# A Helical Minibinder Against a Tox-PL-2 Domain

## The starting design

The starting design is a helical minibinder of 91 residues. Its target is a Tox-PL-2 domain-containing protein from Neolewinella lacunae, possibly just one domain of that protein.

Target sequence: MQEWHNFLVGGLGVVVHNNYGVLQNIIDGISDATKQYHKKYMCKEYGTALREYLIQNGEANPKAVIFRLFDMNGNRAQMRIYHNGEEIATNGLHVGTPINGKMFDNMNPNGMDVDEWLSKFEYPPHLKLKPDVIDASQVINSFY

Starting binder sequence: MNAKSLEELYYAFLREGATEGEVRRAIYFARAHMDYLESLKSLPPEERRRKYKEIRENVEEAVGKSRTYRIFYVILLWKLRREMGLEEFLE

Structure prediction before any mutation:
Amino acid sequence: MQEWHNFLVGGLGVVVHNNYGVLQNIIDGISDATKQYHKKYMCKEYGTALREYLIQNGEANPKAVIFRLFDMNGNRAQMRIYHNGEEIATNGLHVGTPINGKMFDNMNPNGMDVDEWLSKFEYPPHLKLKPDVIDASQVINSFY
Amino acid sequence: MNAKSLEELYYAFLREGATEGEVRRAIYFARAHMDYLESLKSLPPEERRRKYKEIRENVEEAVGKSRTYRIFYVILLWKLRREMGLEEFLE
């Protein structure tokens, strides 16, 4: 039981159920619609462009997931987050958009299986990384 | 490890096949962990011991996930021996 996938049933497992049933031709257009934000530290901009694209293509209320680092006292930890060996945050915050069981973000603009994507996080192990599923329209106001 | 400095550890890990990225991340994690342990010194002893236990369990679980976390643990124990009470952390 060493795979951190085994933790996901209660906490992070909920992310796989959001934005389900998006048509494949819409998914195929995501990379072009977000192309200027396929860069480090642009997860909010990528998410915003993706939200706008999804709305234009008939998704009334897209969801996003903010990932936040917390210390053992429940305070926000402003620390680096790594994903797949790359530093993706300096302040303990990241956002992705789950669609049809894949996570889309600035570093994975064509999507990665959500379970695989979650397994690639590295951060100081005394901290807790917690998901927060929100309306994508609220990401900017909730990114703290 | 019986290294005399963090630089010595860094190169030892590279010789064993770790990438620079893995070692740098591990060093960062160890520093963050030591800063957090320092912040706990103000807690009542029973609360501090409970948090040390929870941290220890999280760290031991993380070690199985990647070489980065294994390197982190070696560096953490090395720092604890030199900078803080290793015995208290392990108890």

All structures and binding effects described here are computed, and none is an experimental measurement.

The binder sits mainly against target loops, particularly the stretch from Glu122 through Tyr123, Pro124 and Pro125 to His126. Along binder helix 2, Arg25 and Phe29 meet the target's Tyr82, a strand residue, and its Glu122. Tyr28 lies against target Met79 and Arg80, Ala32 against Pro124, and His33 and Tyr36 against His126. Helix 3 reaches target Met72, Asn73 and Pro125, while Ser66 in the following loop and Thr68, Tyr69 and Phe72 in helix 4 gather around target Glu122 and Pro125.

Each mutant is built from, and compared with, the best design so far, called the reference. All mutations are in the binder.

## Thr68Ser

Thr68Ser, in helix 4, is predicted to be beneficial. Threonine rests against target Glu122, whereas serine forms a hydrogen bond with it. Losing the methyl group probably frees the hydroxyl to face the carboxylate. Binder Tyr28 also gains contact with target Pro124. This mutant becomes the reference.

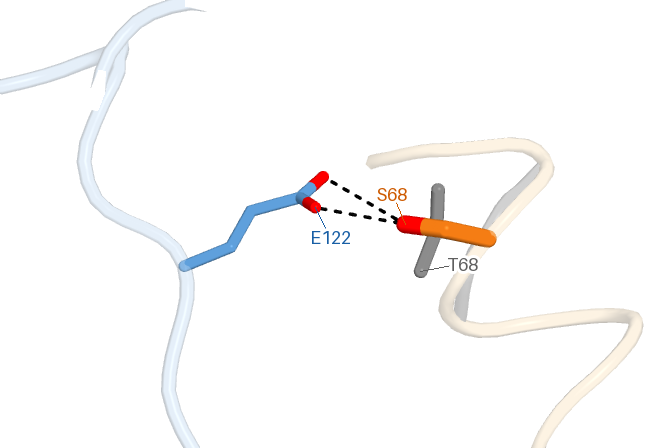
Thr68Ser beside target Glu122, with the old side chain in gray, the new one in orange and target residues in blue. The close-ups each come from a single predicted structure, whose polar contacts are dashed; the text counts only contacts that most of the models share.

## Tyr28Asp

In helix 2, Tyr28Asp is computed to be unfavorable. Tyrosine lies against target Met79, Arg80 and Pro124 and hydrogen-bonds to the Arg80 backbone. Aspartate instead makes a salt bridge with Arg80 and a hydrogen bond to Tyr82. These polar bonds apparently cannot repay the loss of a broad aromatic surface, and the reference keeps Tyr28.

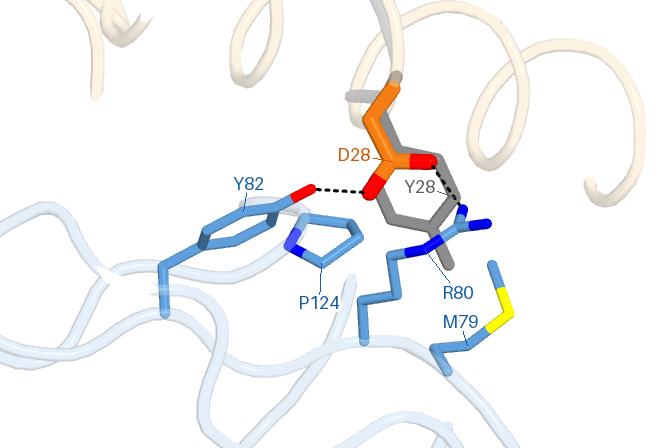
Tyr28Asp with target Met79, Arg80, Tyr82 and Pro124.

## Tyr28Thr

The calculation strongly disfavors Tyr28Thr. Threonine makes no lasting contact with the target, and binder Ile55 also loses its contact with target Met72. Like aspartate, threonine gives up the ring, but it offers no bond in return, which may explain the larger penalty. The mutation is dropped.

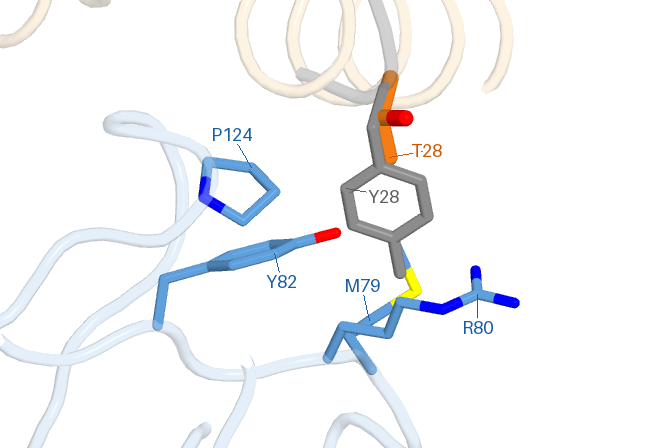
Position 28 changed from tyrosine to threonine, near target Met79, Arg80, Tyr82 and Pro124.

## Arg31Asp

Arg31Asp, also in helix 2, is favored by the calculation. Neither side chain is in steady contact with the target, so the contacts do not explain the gain. Reversing a charge could alter long-range electrostatics or the binder's own helix, but that is conjecture. Asp31 joins Ser68 in the reference.

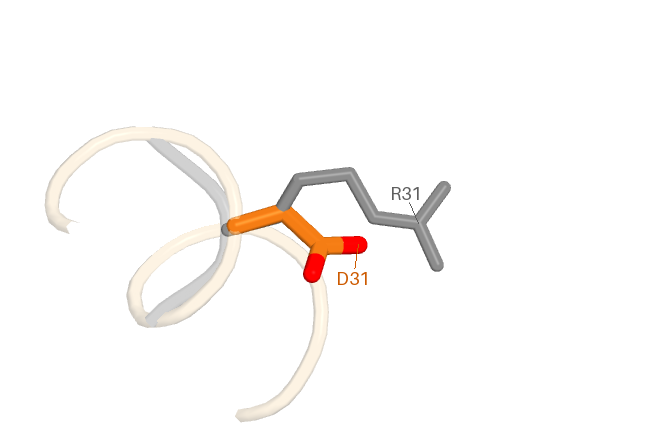
Arg31Asp, with no target residue close enough to be drawn.

## Lys51Asn

Lys51Asn, in helix 3, is predicted to be neutral. In the reference, lysine only grazes target Met72 and Asn73, and asparagine does the same. So peripheral a position seems to have little to gain or lose from this swap. The reference is unchanged.

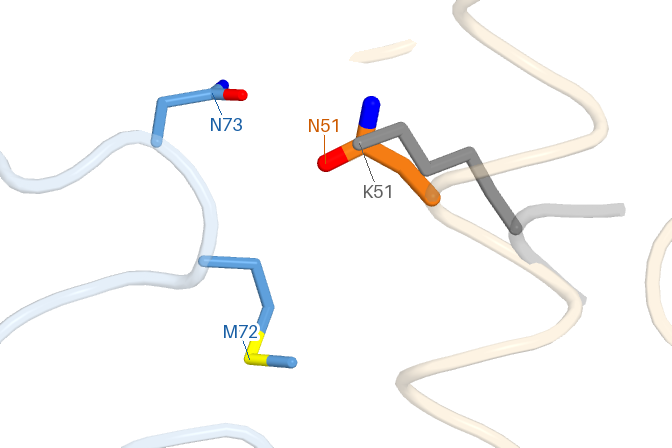
Lys51Asn next to target Met72 and Asn73.

## Arg25Lys

The helix 2 mutation Arg25Lys is predicted to be deleterious. Arginine lies against target Tyr82 and Gly85, hydrogen-bonds to the Gly85 backbone and forms a salt bridge with Glu122. Lysine keeps the Tyr82 contact and the salt bridge but loses Gly85, and binder Ser68 no longer bonds to Glu122. Charge alone seems insufficient: arginine's branched guanidinium can serve several partners at once. Arg25 stays.

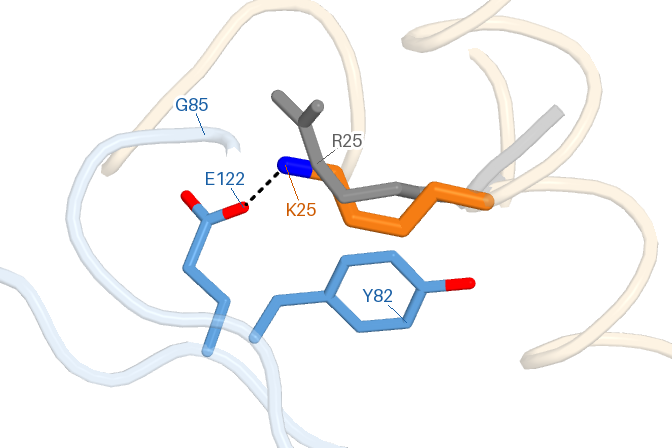
Arg25Lys among target Tyr82, Gly85 and Glu122.

## Arg25Trp and Val59Met

Together, Arg25Trp in helix 2 and Val59Met in helix 3 are computed to be highly unfavorable. The mutant cannot be placed reliably on the target, so its contacts are unknown. Tryptophan cannot reproduce arginine's salt bridge to target Glu122, and methionine adds length where valine only brushed target Pro125. Either could contribute, and neither is kept.

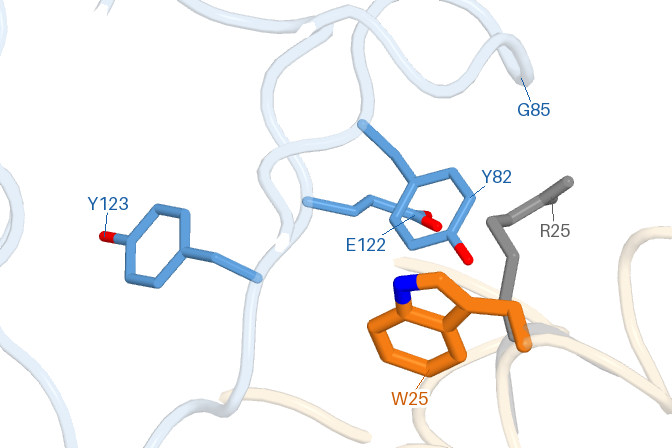
Arg25Trp, with the mutant laid onto the earlier design's pose, near target Tyr82, Gly85, Glu122 and Tyr123.

## Phe29Leu and Lys65Asn

The pair Phe29Leu, in helix 2, and Lys65Asn, in helix 3, is strongly disfavored by the calculation. No dependable binding arrangement emerges. In the reference, Phe29 nestles against target Tyr82, Glu122, Tyr123 and Pro124, while Lys65 has no steady partner on the target. The lost ring is the likelier cause, though this mutant cannot separate the two changes. Both are discarded.

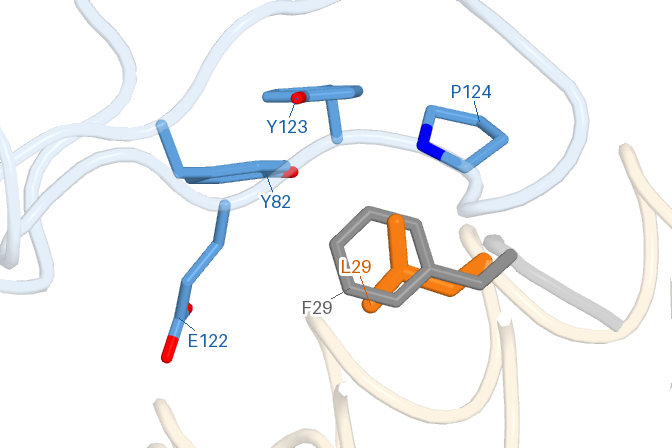
Phe29Leu with target Tyr82, Glu122, Tyr123 and Pro124.

## Phe29Ile

On its own, Phe29Ile is predicted to be severely deleterious. Isoleucine still touches target Tyr123 and Pro124 but no longer reaches Tyr82 or Glu122, and binder Ser68 loses its bond to Glu122. Hydrophobicity is preserved, so the site probably needs the length and flat face of the phenyl ring. Phe29 remains.

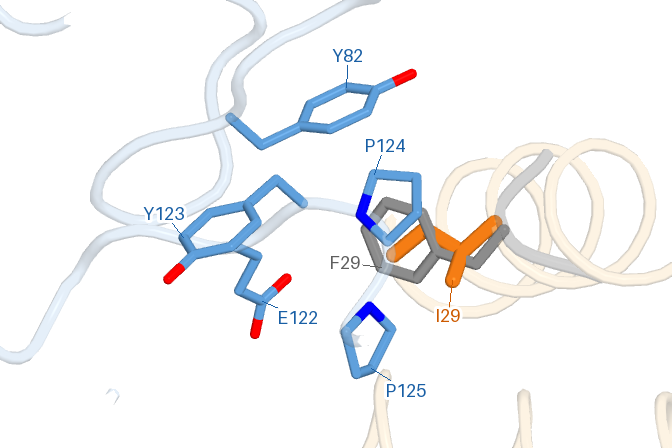
Phe29Ile beside target Tyr82, Glu122, Tyr123, Pro124 and Pro125.

## Asn58Phe

Asn58Phe, in helix 3, is computed to be unfavorable. Asparagine only skims target Pro125 and His126. Phenylalanine settles against Pro125, as does binder Phe29, but binder His33 loses contact with target Pro124 and Pro125 and its hydrogen bond to the His126 backbone. The added ring may displace a neighbor more than it fills empty space. It is not retained.

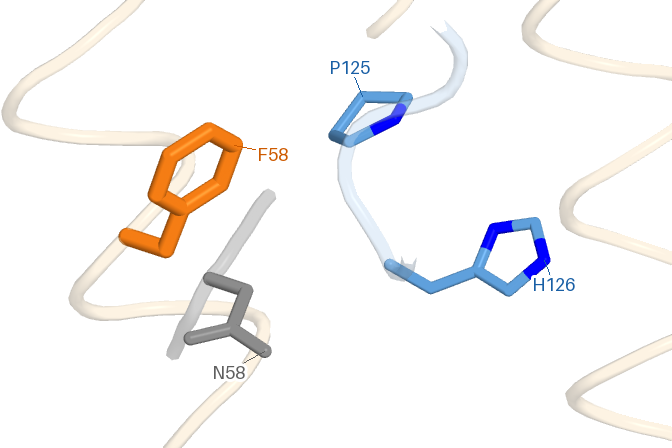
Asn58Phe next to target Pro125 and His126.

## Phe72Trp

The calculation disfavors Phe72Trp, in helix 4. Both rings rest on target Pro125, so the larger one finds no new partner. As in the previous mutant, binder Phe29 gains Pro125, while His33 loses both prolines and its bond to the target His126 backbone. Extra bulk here may shift how the loop is seated. The reference keeps Phe72.

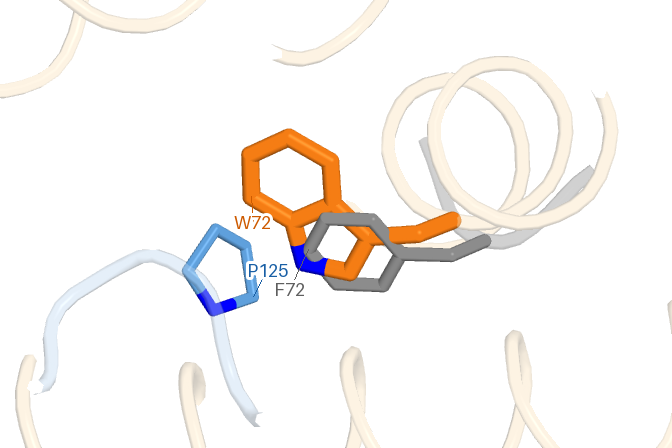
Phe72Trp against target Pro125.

## Arg25Met

Arg25Met is predicted to be strongly deleterious. Methionine lies against target Tyr82 and Glu122, but the salt bridge, the interactions with Gly85 and the bond from binder Ser68 to Glu122 all disappear. Lysine costs less than this, suggesting that a long side chain here also needs a tip that can bond to the carboxylate. The reference stands.

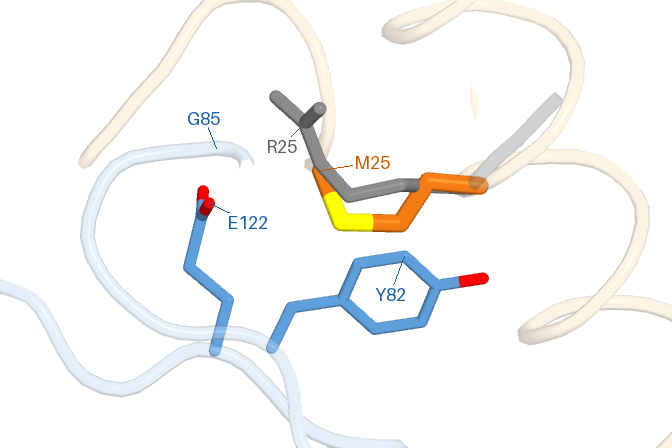
Arg25Met with target Tyr82, Gly85 and Glu122.

## Ala32Met

In helix 2, Ala32Met is disfavored by the calculation. Alanine touches target Pro124. Methionine keeps that contact and reaches target Met79, but binder Tyr28 loses Met79 in exchange. The two side chains appear to compete for one surface, so the small alanine is retained.

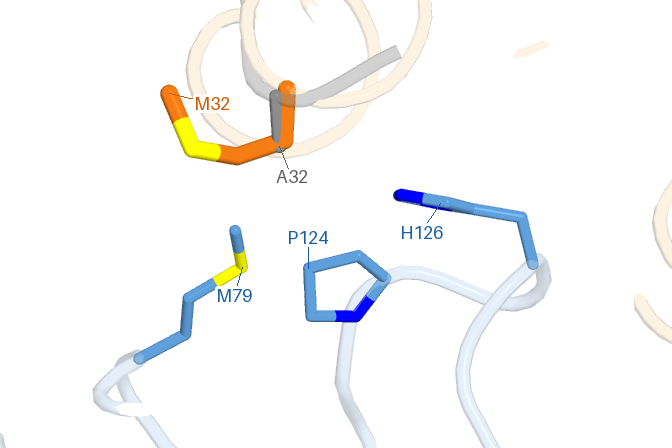
Ala32Met near target Met79, Pro124 and His126.

## Phe29Trp

Phe29Trp is computed to be very unfavorable. The mutant has no trustworthy placement on the target. Tryptophan is aromatic, but it may be too large for the space among target Tyr82, Glu122, Tyr123 and Pro124. Taken with the isoleucine result, this suggests a site selective for both size and shape. Phenylalanine stays.

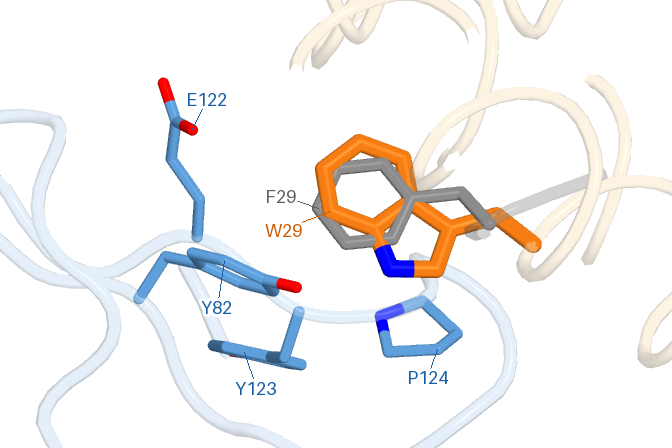
Phe29Trp among target Tyr82, Glu122, Tyr123 and Pro124.

## Arg25Thr

The calculation heavily disfavors Arg25Thr. Of arginine's target partners, only Tyr82 remains. Threonine is polar but presumably too short to reach Glu122 or Gly85, so reach seems to matter along with bonding chemistry. The mutation is not carried forward.

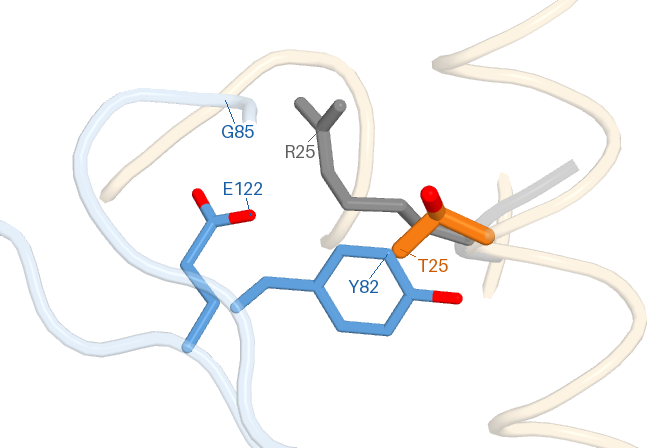
Arg25Thr beside target Tyr82, Gly85 and Glu122.

## Phe29Glu and Tyr69Leu

Combining Phe29Glu in helix 2 with Tyr69Leu in helix 4 is predicted to be highly deleterious. The modelled complex is too uncertain to interpret. Glutamate would put a negative charge near target Glu122. Leucine removes a tyrosine that lies against target Glu122 and Pro125 and hydrogen-bonds to the Tyr123 backbone. The loss cannot be apportioned between them, and both are dropped.

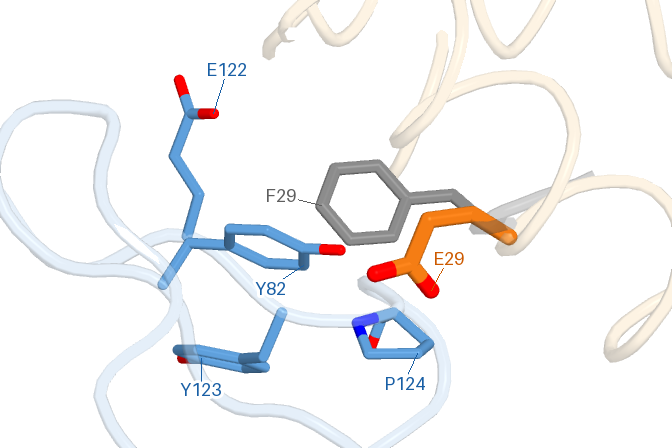
Phe29Glu, with the mutant laid onto the earlier design's pose, near target Tyr82, Glu122, Tyr123 and Pro124.

## Tyr69Met

Tyr69Met alone is computed to be strongly unfavorable. Methionine keeps target Pro125 but loses Glu122 and the hydrogen bond to the Tyr123 backbone. A bond gained between binder Lys51 and target Asn73 does not compensate. Tyrosine probably suits this position because it combines a ring with a hydroxyl, which neither methionine nor leucine offers. Tyr69 remains.

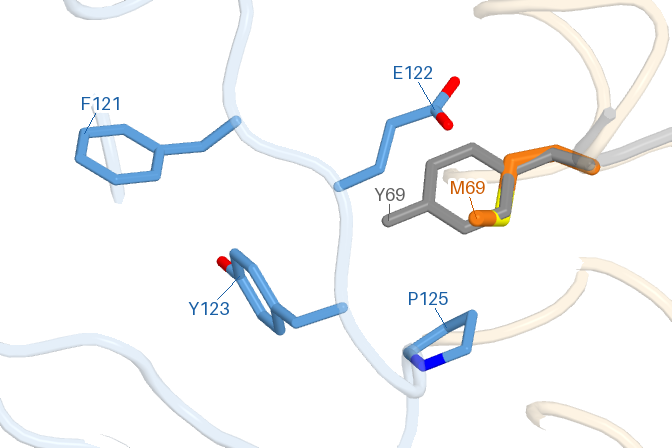
Tyr69Met with target Phe121, Glu122, Tyr123 and Pro125.

## His33Val and Ala62Arg

His33Val in helix 2, paired with Ala62Arg in helix 3, is predicted to be beneficial. Histidine touches target Pro124, Pro125 and His126 and hydrogen-bonds to His126, including its backbone. Valine keeps only a nonpolar contact with His126. At position 62, alanine touches just Pro125, whereas arginine lies along target Tyr123 and Pro125 and hydrogen-bonds to the backbones of Tyr123 and Leu127. Binder Phe29 also gains target Pro125, and Ala32 gains Met79.

Arginine's hold on the backbone may outweigh histidine's lost bonds, and the smaller valine may help the loop settle. Neither mutation is tested alone, so the credit belongs to the pair, and both enter the reference.

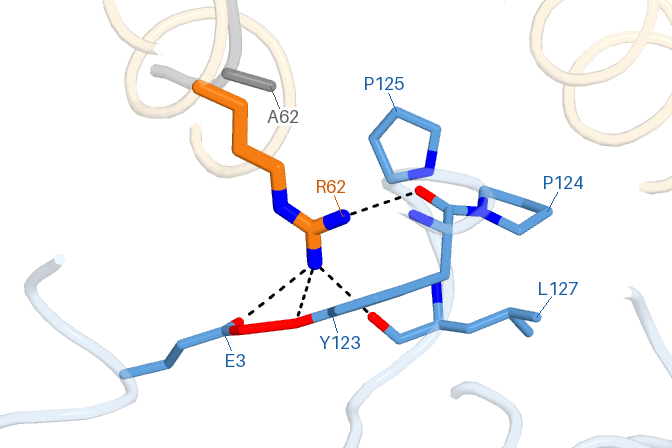
Ala62Arg with target Glu3, Tyr123, Pro124, Pro125 and Leu127.

## Arg25His and Lys65Arg

Arg25His in helix 2, together with Lys65Arg in helix 3, is disfavored by the calculation. Histidine touches target Tyr82 and Glu122 and replaces the salt bridge with a hydrogen bond, but it loses Gly85. Arg65 forms a salt bridge with target Glu3, where lysine had no steady partner, although binder Glu61 now lies close to that same negative charge.

Binder Ile55 gains target Pro125, while Tyr28 loses Pro124, Phe29 loses Pro125 and Val33 loses His126. The outcome fits the other losses at position 25, but the two effects cannot be separated. Neither mutation is kept.

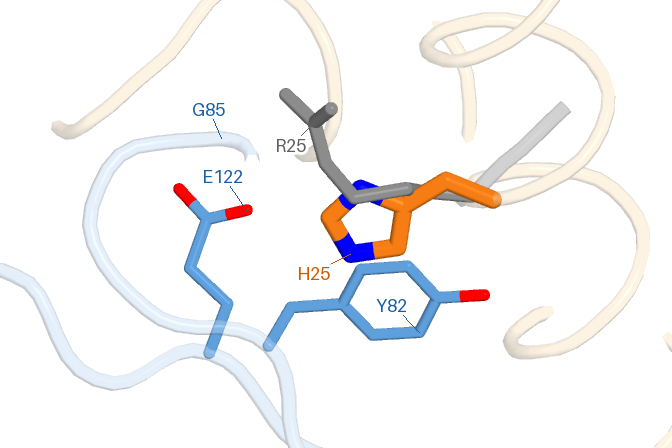
Arg25His among target Tyr82, Gly85 and Glu122.

## The final design

The best design overall carries Arg31Asp, His33Val, Ala62Arg and Thr68Ser. It is computed to be far more favorable than the starting design, and its interface is predicted with confidence.

Final binder sequence: MNAKSLEELYYAFLREGATEGEVRRAIYFADAVMDYLESLKSLPPEERRRKYKEIRENVEERVGKSRSYRIFYVILLWKLRREMGLEEFLE

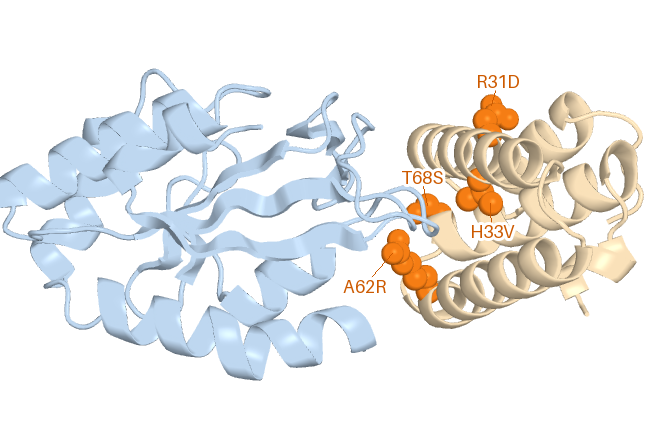
The whole final complex, with the target in pale blue, the binder in pale orange and the side chains that differ from the start as orange spheres.

## What this target wants from a binder

The predictions favor polar partners around target Glu122. Binder Arg25 forms the salt bridge while also reaching target Tyr82 and Gly85, and binder Ser66 and Ser68 add hydrogen bonds to the glutamate. Every mutant that replaces Arg25 fares worse, even when the charge is conserved.

They also favor well-fitted aromatic rings on the target's loops: binder Tyr28 against Met79, Arg80 and Pro124, Phe29 between Tyr82 and the proline-containing loop, and Tyr69 against Glu122 and Pro125, bonding to the Tyr123 backbone. Arg62, which bonds to that loop's backbone, is favored in combination with a compact Val33. Asp31 is favored for reasons the contacts do not reveal, and position 51 accepts either lysine or asparagine.

The predictions argue against giving up the rings at binder positions 28, 29 and 69, enlarging Phe29 or Phe72 to tryptophan, and adding bulk at positions 32 and 58. A new contact is best judged together with whatever it costs the neighboring residues.